Designing a minibinder against DarP

The target was DarP, a dual-action ribosomal maturation protein from Pseudomonadota.

Target sequence: MVSRPEYHDPADEDGMEPPSKSSRKRAMHALQDLGQQLVDLSVERLRKVPMPEELFDAVRDAQRFTSHEARRRQMQYIGKLMRNVDPEPIQAQLDVFNGVSAAEVARQHRLEKLRADFIEDEKVLEHIANTWPQADLQHLRTLRRNALKERDNNKPPKSFREIFRVLRDLEAAGADDDTPDDSPEQA

Starting binder: MSEYPEVTEEEFERAFGRLSREVQRLLLENKRKEPWVLLVIIANKAEDEEPFDDMWLVFRYFLAEAAR

Co-folded model of the target and the binder:
Amino acid sequence: MVSRPEYHDPADEDGMEPPSKSSRKRAMHALQDLGQQLVDLSVERLRKVPMPEELFDAVRDAQRFTSHEARRRQMQYIGKLMRNVDPEPIQAQLDVFNGVSAAEVARQHRLEKLRADFIEDEKVLEHIANTWPQADLQHLRTLRRNALKERDNNKPPKSFREIFRVLRDLEAAGADDDTPDDSPEQA
Amino acid sequence: MSEYPEVTEEEFERAFGRLSREVQRLLLENKRKEPWVLLVIIANKAEDEEPFDDMWLVFRYFLAEAAR
């Protein structure tokens, strides 16, 4: 029993500090915000979030709805389901996406820019060769030519995507070559 | 001209709904630009765990829409 009015809910035995209506409203909004973050994910990332099947299905339904009104109603339902779910594993996975995504976006942006420059100017191949002497330059020339054809014909950008993957693999291999544990003790 | 079957509105809505909110916004904001702008977005986002096949369906839907 709380001792003073207007902030009390006498059924709440939970705290030395009675919860306010504002505190309960913020907790509900926090659950709805978490549900919105799930709905904003691609389906492939959503599958990586640990959650009960009922919640997963509800989030997928919200992702399928194109009507603002239907999605809004579904978000309220997701918020209610969230009350029965431990939010910490969900928040932990979302934090991984956000942190990895920020660092990975910066790395990906650098490689995407290099690819874009290479598409616009074949002479960028010289920079690639200087940066990664092991690069297969004829393969990259072929990929560039094919990517331009894909662009001109609105085809699936198979070679364009492959250029990025080649550059990514070259960068990853260069990082391994920089490791100092390459000991000549002939292990 | 077009070698692919026309994407129905229903197919578009399902494919579009599988994409992240960020990618949905990017594709909508750029749907009237040159097709290459969309193709670059799709290629970039496929490396960031967006479903390529769904983005490709959305691209084809927008391309057909613009051609009308």
């Amino acid at each position: 029993m709380v001792s003073r009015p207007e902030y009390h809910d006498p059924a709440d035995e939970d705290g030395m500090e009675p919860p306010s209506k504002s505190s309960r409203k913020r907790a509900m909004h926090a659950l709805q915000d978490l549900g919105q973050q799930l709905v904003d994910l691609s389906v492939e990332r959503l599958r990586k979030v640990p959650m009960p099947e009922e919640l997963f299905d509800a989030v997928r339904d919200a992702q399928r709805f194109t009507s603002h009104e239907a999605r809004r109603r579904q978000m309220q339902y997701i918020g209610k389901l969230m009350r029965n779910v431990d939010p910490e594993p969900i928040q932990a996975q979302l934090d991984v996406f956000n942190g990895v995504s920020a660092a990975e976006v910066a790395r990906q942006h650098r490689l995407e820019k290099l690819r874009a420059d290479f598409i616009e100017d074949e002479k960028v191949l010289e920079h690639i060769a200087n940066t990664w002497p092991q690069a297969d330059l004829q393969h990259l020339r072929t990929l560039r030519r094919n990517a331009l054809k894909e662009r001109d014909n609105n085809k699936p950008p198979k070679s364009f995507r492959e250029i990025f993957r080649v550059l990514r693999d070259l960068e990853a291999a260069g990082a391994d070559d920089d490791t100092p544990d390459d000991s000549p003790e002939q292990a | 001209m077009s070698e692919y079957p026309e994407v129905t509105e229903e197919e578009f809505e399902r494919a579009f709904g599988r994409l992240s909110r960020e990618v949905q916004r990017l594709l909508l904001e750029n749907k009237r630009k040159e097709p290459w702008v969309l193709l670059v977005i799709i290629a970039n986002k496929a490396e960031d765990e967006e479903p390529f096949d769904d983005m490709w369906l959305v691209f084809r839907y927008f391309l057909a829409e613009a051609a009308r």

All structures and outcomes were computed predictions, and none was confirmed by experiment.

Step 1. Think of L26E/L39Q/W56F as a large downgrade to predicted binding. Binder Leu26 had made no steady contact, Leu39 had grazed target Asn154, Lys155 and Pro157, and Trp56 had rested against target Lys155 and Pro156. The variant could not be placed reliably, leaving the cause unclear, and the starting design remained the parent.

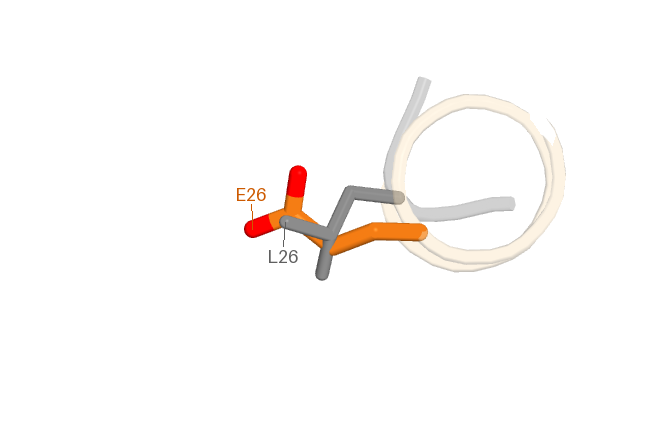
L26E on the parent's pose, with no target residue near enough to draw; close-ups show old side chains gray, new ones orange and target residues blue. Here and below, any dashes link polar atoms that lie close in one sampled model; the text goes by what most predictions agree on, which may be fewer bonds.

Step 2. With A46P/F52N in place, the binder was predicted to bind far more loosely. Its loop residue Ala46 had only brushed target Arg161, whereas Phe52 in helix 4 had packed against Pro157 and Arg161. No dependable pose emerged. Losing the ring or stiffening the loop could each have been responsible.

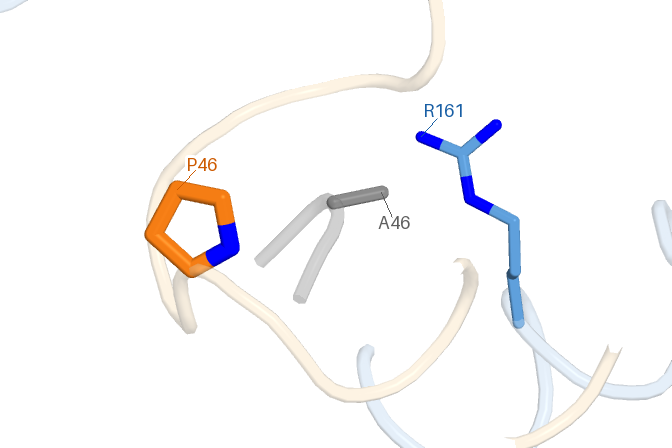
A46P on the parent's pose, beside target Arg161.

Step 3. L39Q/P51E/L63M on the target: a predicted improvement, and the new parent. In binder helix 3, Gln39 hydrogen-bonded to the backbone of target Glu150 and Lys155 and packed against Pro157. Its amide plausibly satisfied polar groups that leucine could not, although the substitution was never tested alone. Binder Glu51 and Met63 made no steady contacts, where Pro51 had grazed the target and Leu63 had touched its Asn154. As the pose shifted, binder Arg18 and Ser20 released target Val43 and Ser42, while binder Ala43, Glu49 and Phe52 gained target Pro157, Arg161 and Pro156, respectively.

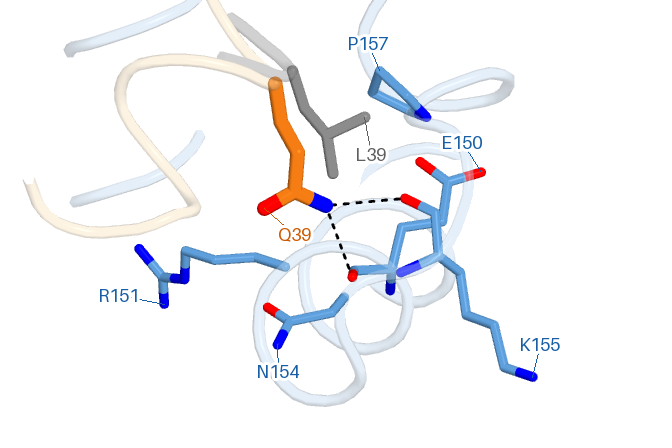
L39Q among target Glu150, Arg151, Asn154, Lys155 and Pro157.

Step 4. Think of R21T/Q39D as a major setback for modelled binding. Binder Arg21 had only skimmed target Arg71, so position 39 seemed the likelier cause, though the variant's placement was uncertain. Aspartate is shorter than glutamine and cannot donate hydrogen bonds to backbone carbonyls.

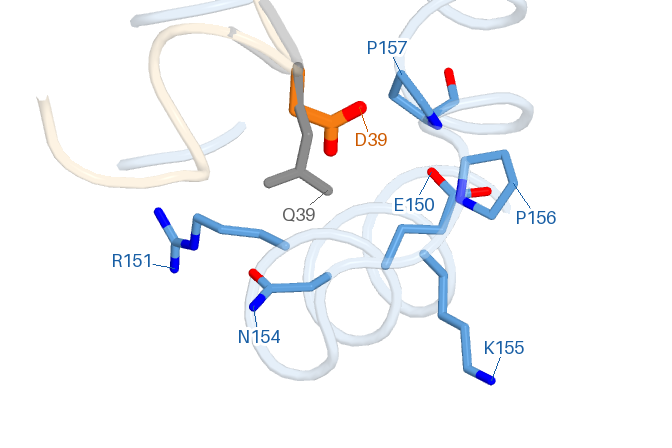
Q39D on the parent's pose, near target Glu150, Arg151 and Asn154 through Pro157.

Step 5. Once E3W/R14Y/F52L was introduced, predicted binding became much weaker. Binder positions 3 and 14 had no steady contacts before or after. Leu52 kept target Pro157 and Arg161 but lost Pro156 and Lys158, suggesting that the broader ring had fitted better. The pose moved, and binder Gln39 traded its earlier contacts for a hydrogen bond to target Asn154.

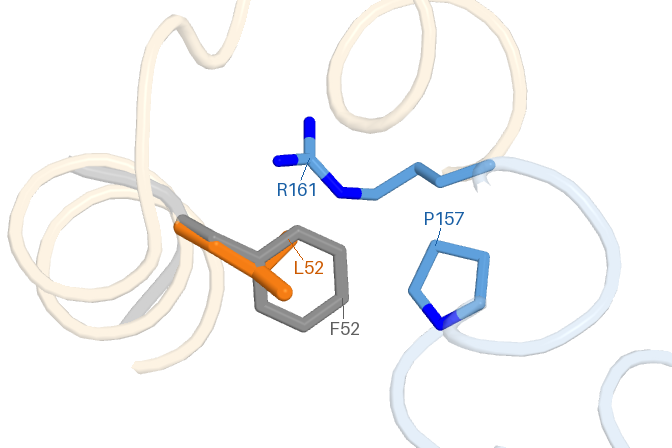
F52L with target Pro157 and Arg161, the parent laid onto the new pose.

Step 6. W56F/M63L on the target: a computed gain in binding, and this variant became the parent. Binder Phe56 retained target Asn154, Lys155 and Pro156, giving up tryptophan's contact with Pro157. The restored Leu63 and binder Phe59 both met target Asn154, and binder Ile42 reached Pro157. A smaller ring may have let its neighbors settle against this target loop, but either substitution could have contributed.

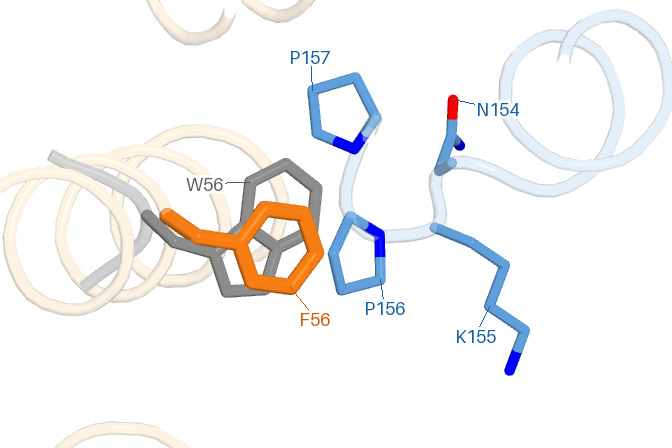
W56F against target Asn154, Lys155, Pro156 and Pro157.

Step 7. Think of A43S/N44A/F52N as a steep drop in expected affinity. Binder Ala43 had nestled against target Pro157, Phe160 and Arg161, and Asn44 had hydrogen-bonded to target Arg115. The variant removed that amide and the Phe52 ring together, and gave no trustworthy pose from which to divide the blame.

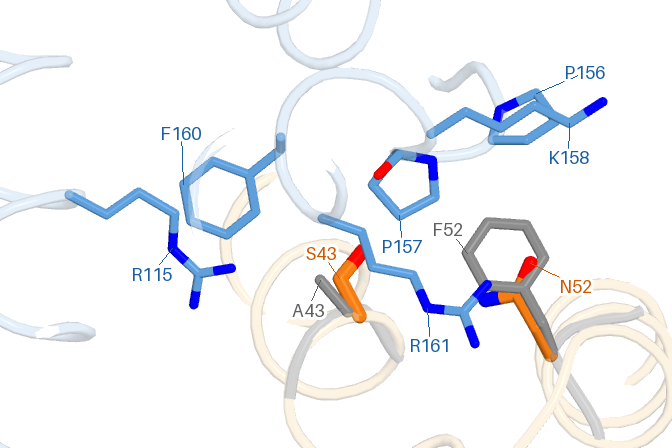
A43S and F52N on the parent's pose, near target Arg115, Pro157, Phe160 and Arg161.

Step 8. Once it carried W36F/A46D/F56W, the binder was predicted to hold far more weakly. Its Trp36 had lain against target Arg151 and Phe160, a surface that phenylalanine might cover less fully. Enlarging binder residue 56 or charging the loop at 46 could also have mattered, but no reliable complex was obtained.

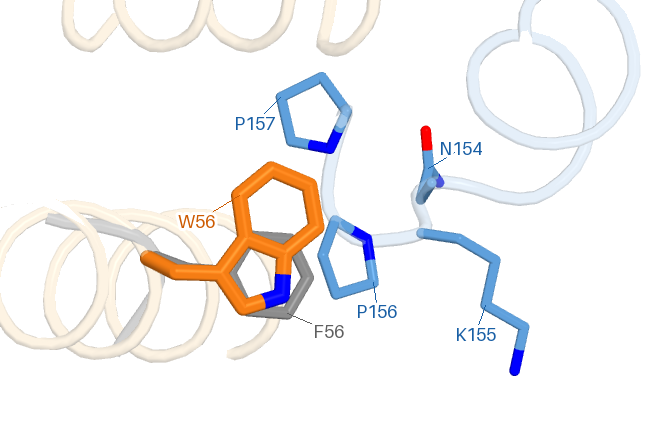
F56W on the parent's pose, beside target Asn154 through Pro157.

Step 9. Y4E/A43S/A67S on the target: a large predicted impairment. Binder Glu4 formed a salt bridge with target Lys155, which tyrosine had only grazed, and binder Asn44 gained a hydrogen bond to target Glu112 as the pose shifted. Binder position 67 still made no steady contact, while Ser43 lost target Pro157. A hydroxyl may have suited this largely nonpolar spot poorly, and the added polar contacts did not compensate.

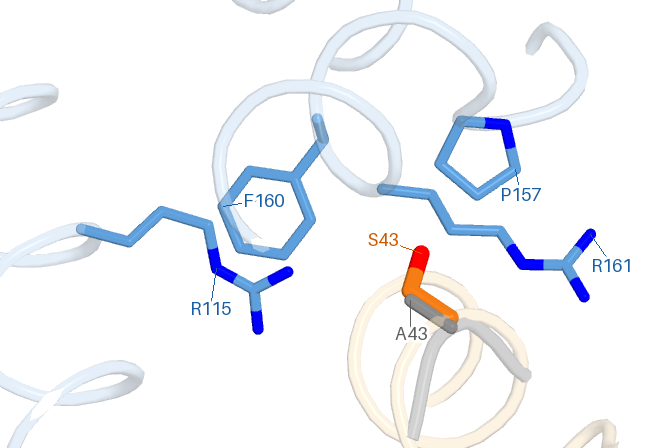
A43S near target Arg115, Pro157, Phe160 and Arg161, the parent laid onto the new pose.

Step 10. Think of A43I/L63F as a severe downgrade to computed binding. Both substitutions enlarged binder side chains already touching the target, Ala43 at Pro157, Phe160 and Arg161, and Leu63 at Asn154. Crowding was a plausible explanation, with no credible pose to confirm it.

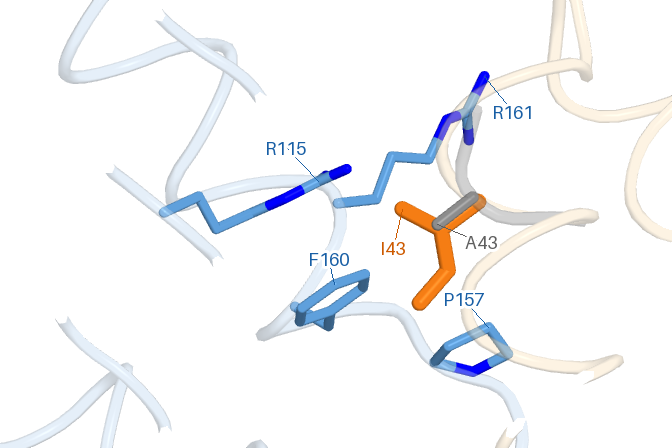
A43I on the parent's pose, facing target Arg115, Pro157, Phe160 and Arg161.

Step 11. With L26K/K45R/F56W installed, modelled binding was much looser. Binder positions 26 and 45 had no steady target contacts in either form. Trp56 regained target Pro157 while binder Ile42 lost it, reversing the exchange in step 6. This supported phenylalanine at 56, although the other substitutions could have acted indirectly.

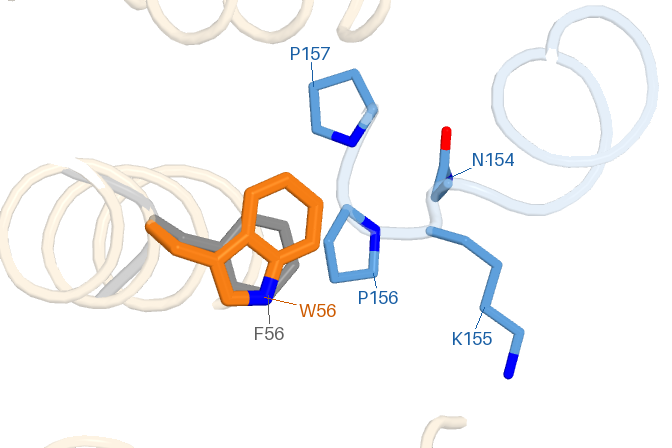
F56W with target Asn154 through Pro157, the parent laid onto the new pose.

Step 12. W36R/F52L on the target: a sharp predicted decline. Binder Arg36 formed a salt bridge with target Asp152, but lost Phe160 and sat close to Arg151, where like charges probably repelled. Binder Leu52 lost target Lys158. In the shifted pose, binder Gln39 exchanged its parent contacts for hydrogen bonds to target Asn154 and the Arg151 backbone.

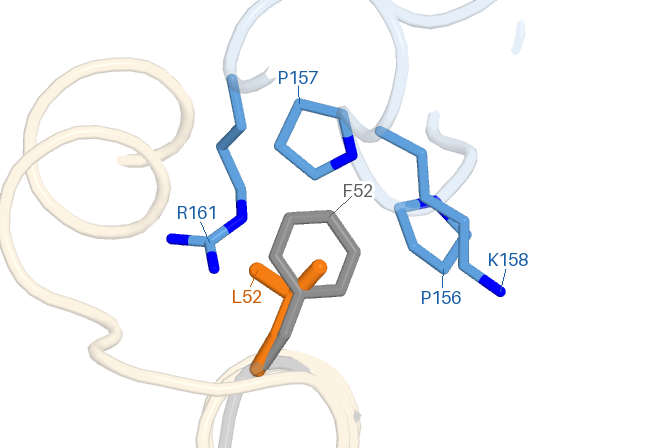
F52L with target Pro156, Pro157, Lys158 and Arg161, the parent laid onto the new pose.

Step 13. Think of F56Y/L63M as a large loss of predicted affinity. Binder Tyr56 hydrogen-bonded to the backbone of target Asn154 and kept Lys155 and Pro156, but the pose moved and binder Met63 scarcely reached Asn154. The new bond apparently could not make up for looser packing there.

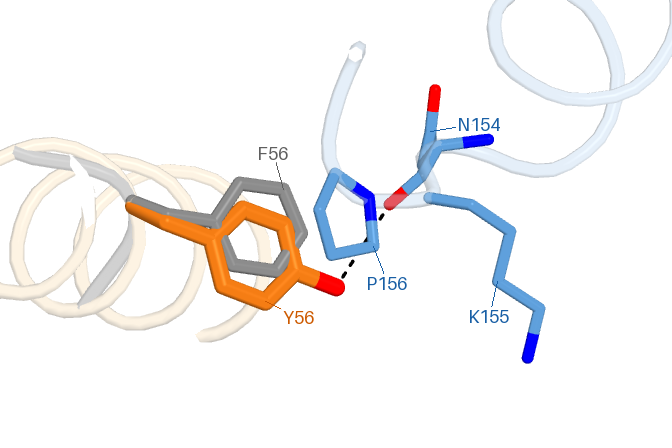
F56Y with target Asn154, Lys155 and Pro156, the parent laid onto the new pose.

Step 14. Once A43P/E49D/F56L was made, the binder was expected to bind far less tightly. Proline could have distorted binder helix 3, aspartate shortened the side chain that paired with target Arg161, and leucine removed the ring facing target Asn154 through Pro156. Without a dependable pose, these possibilities stayed unresolved.

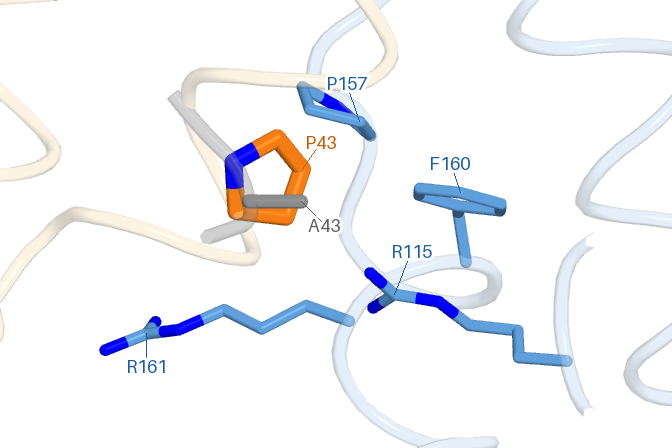
A43P on the parent's pose, near target Arg115, Pro157, Phe160 and Arg161.

Step 15. A43T/E49S on the target: a heavy predicted impairment, with no reliable placement. Serine removed the charge behind binder Glu49's salt bridge to target Arg161. Threonine, like every replacement tried for binder Ala43, was larger than alanine, consistent with a tight space beside target Phe160.

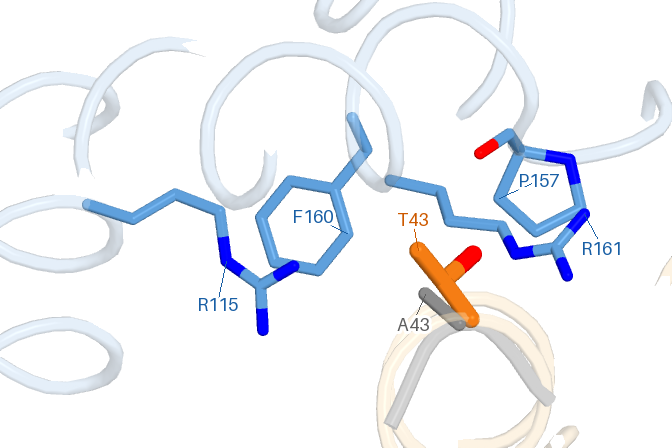
A43T on the parent's pose, near target Arg115, Pro157, Phe160 and Arg161.

Step 16. Think of P35N/I42F/A46W as a major downgrade to modelled binding. Binder Pro35 and Ala46 had lightly touched target Asn154 and Arg161, respectively, and Ile42 had packed against target Pro157. Two bulky rings may have overfilled the interface, though the variant's pose was too uncertain to tell.

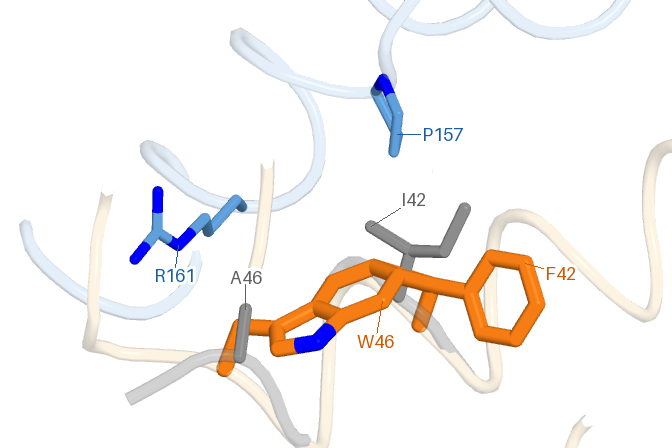
I42F and A46W on the parent's pose, beside target Pro157 and Arg161.

The best design overall came from step 6 and carried L39Q/P51E/W56F relative to the start. Its interface was modelled confidently, and its predicted binding was far better than the starting binder's.

Final binder: MSEYPEVTEEEFERAFGRLSREVQRLLLENKRKEPWVLQVIIANKAEDEEEFDDMFLVFRYFLAEAAR

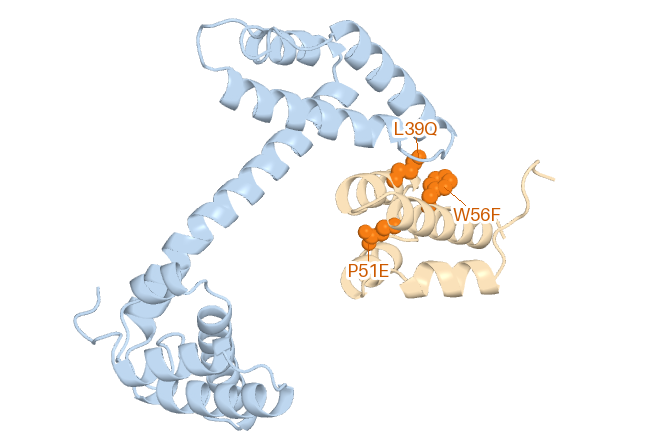
The final complex, with the target pale blue, the binder pale orange and side chains differing from the start as orange spheres.

The predictions favored a binder whose helices 3 and 4 fitted closely around target Asn154 through Arg161. In helix 3, this meant tryptophan at 36 against target Arg151 and Phe160, glutamine at 39 for backbone hydrogen bonds, nonpolar Val40 and Ile42 against target Phe160 and Pro157, a small alanine at 43, and Asn44 bonding to target Arg115. In helix 4, it meant an acidic Glu49 for target Arg161, phenylalanines at 52 and 56 along the loop containing target Pro156 and Pro157, and Phe59 and Leu63 against target Asn154.

Since substitutions always came in groups, individual preferences remained inferences. The predictions argued against enlarging binder position 43, replacing either phenylalanine at 52 or 56, putting charge at 36 or 39, and giving up close packing for an extra salt bridge or hydrogen bond.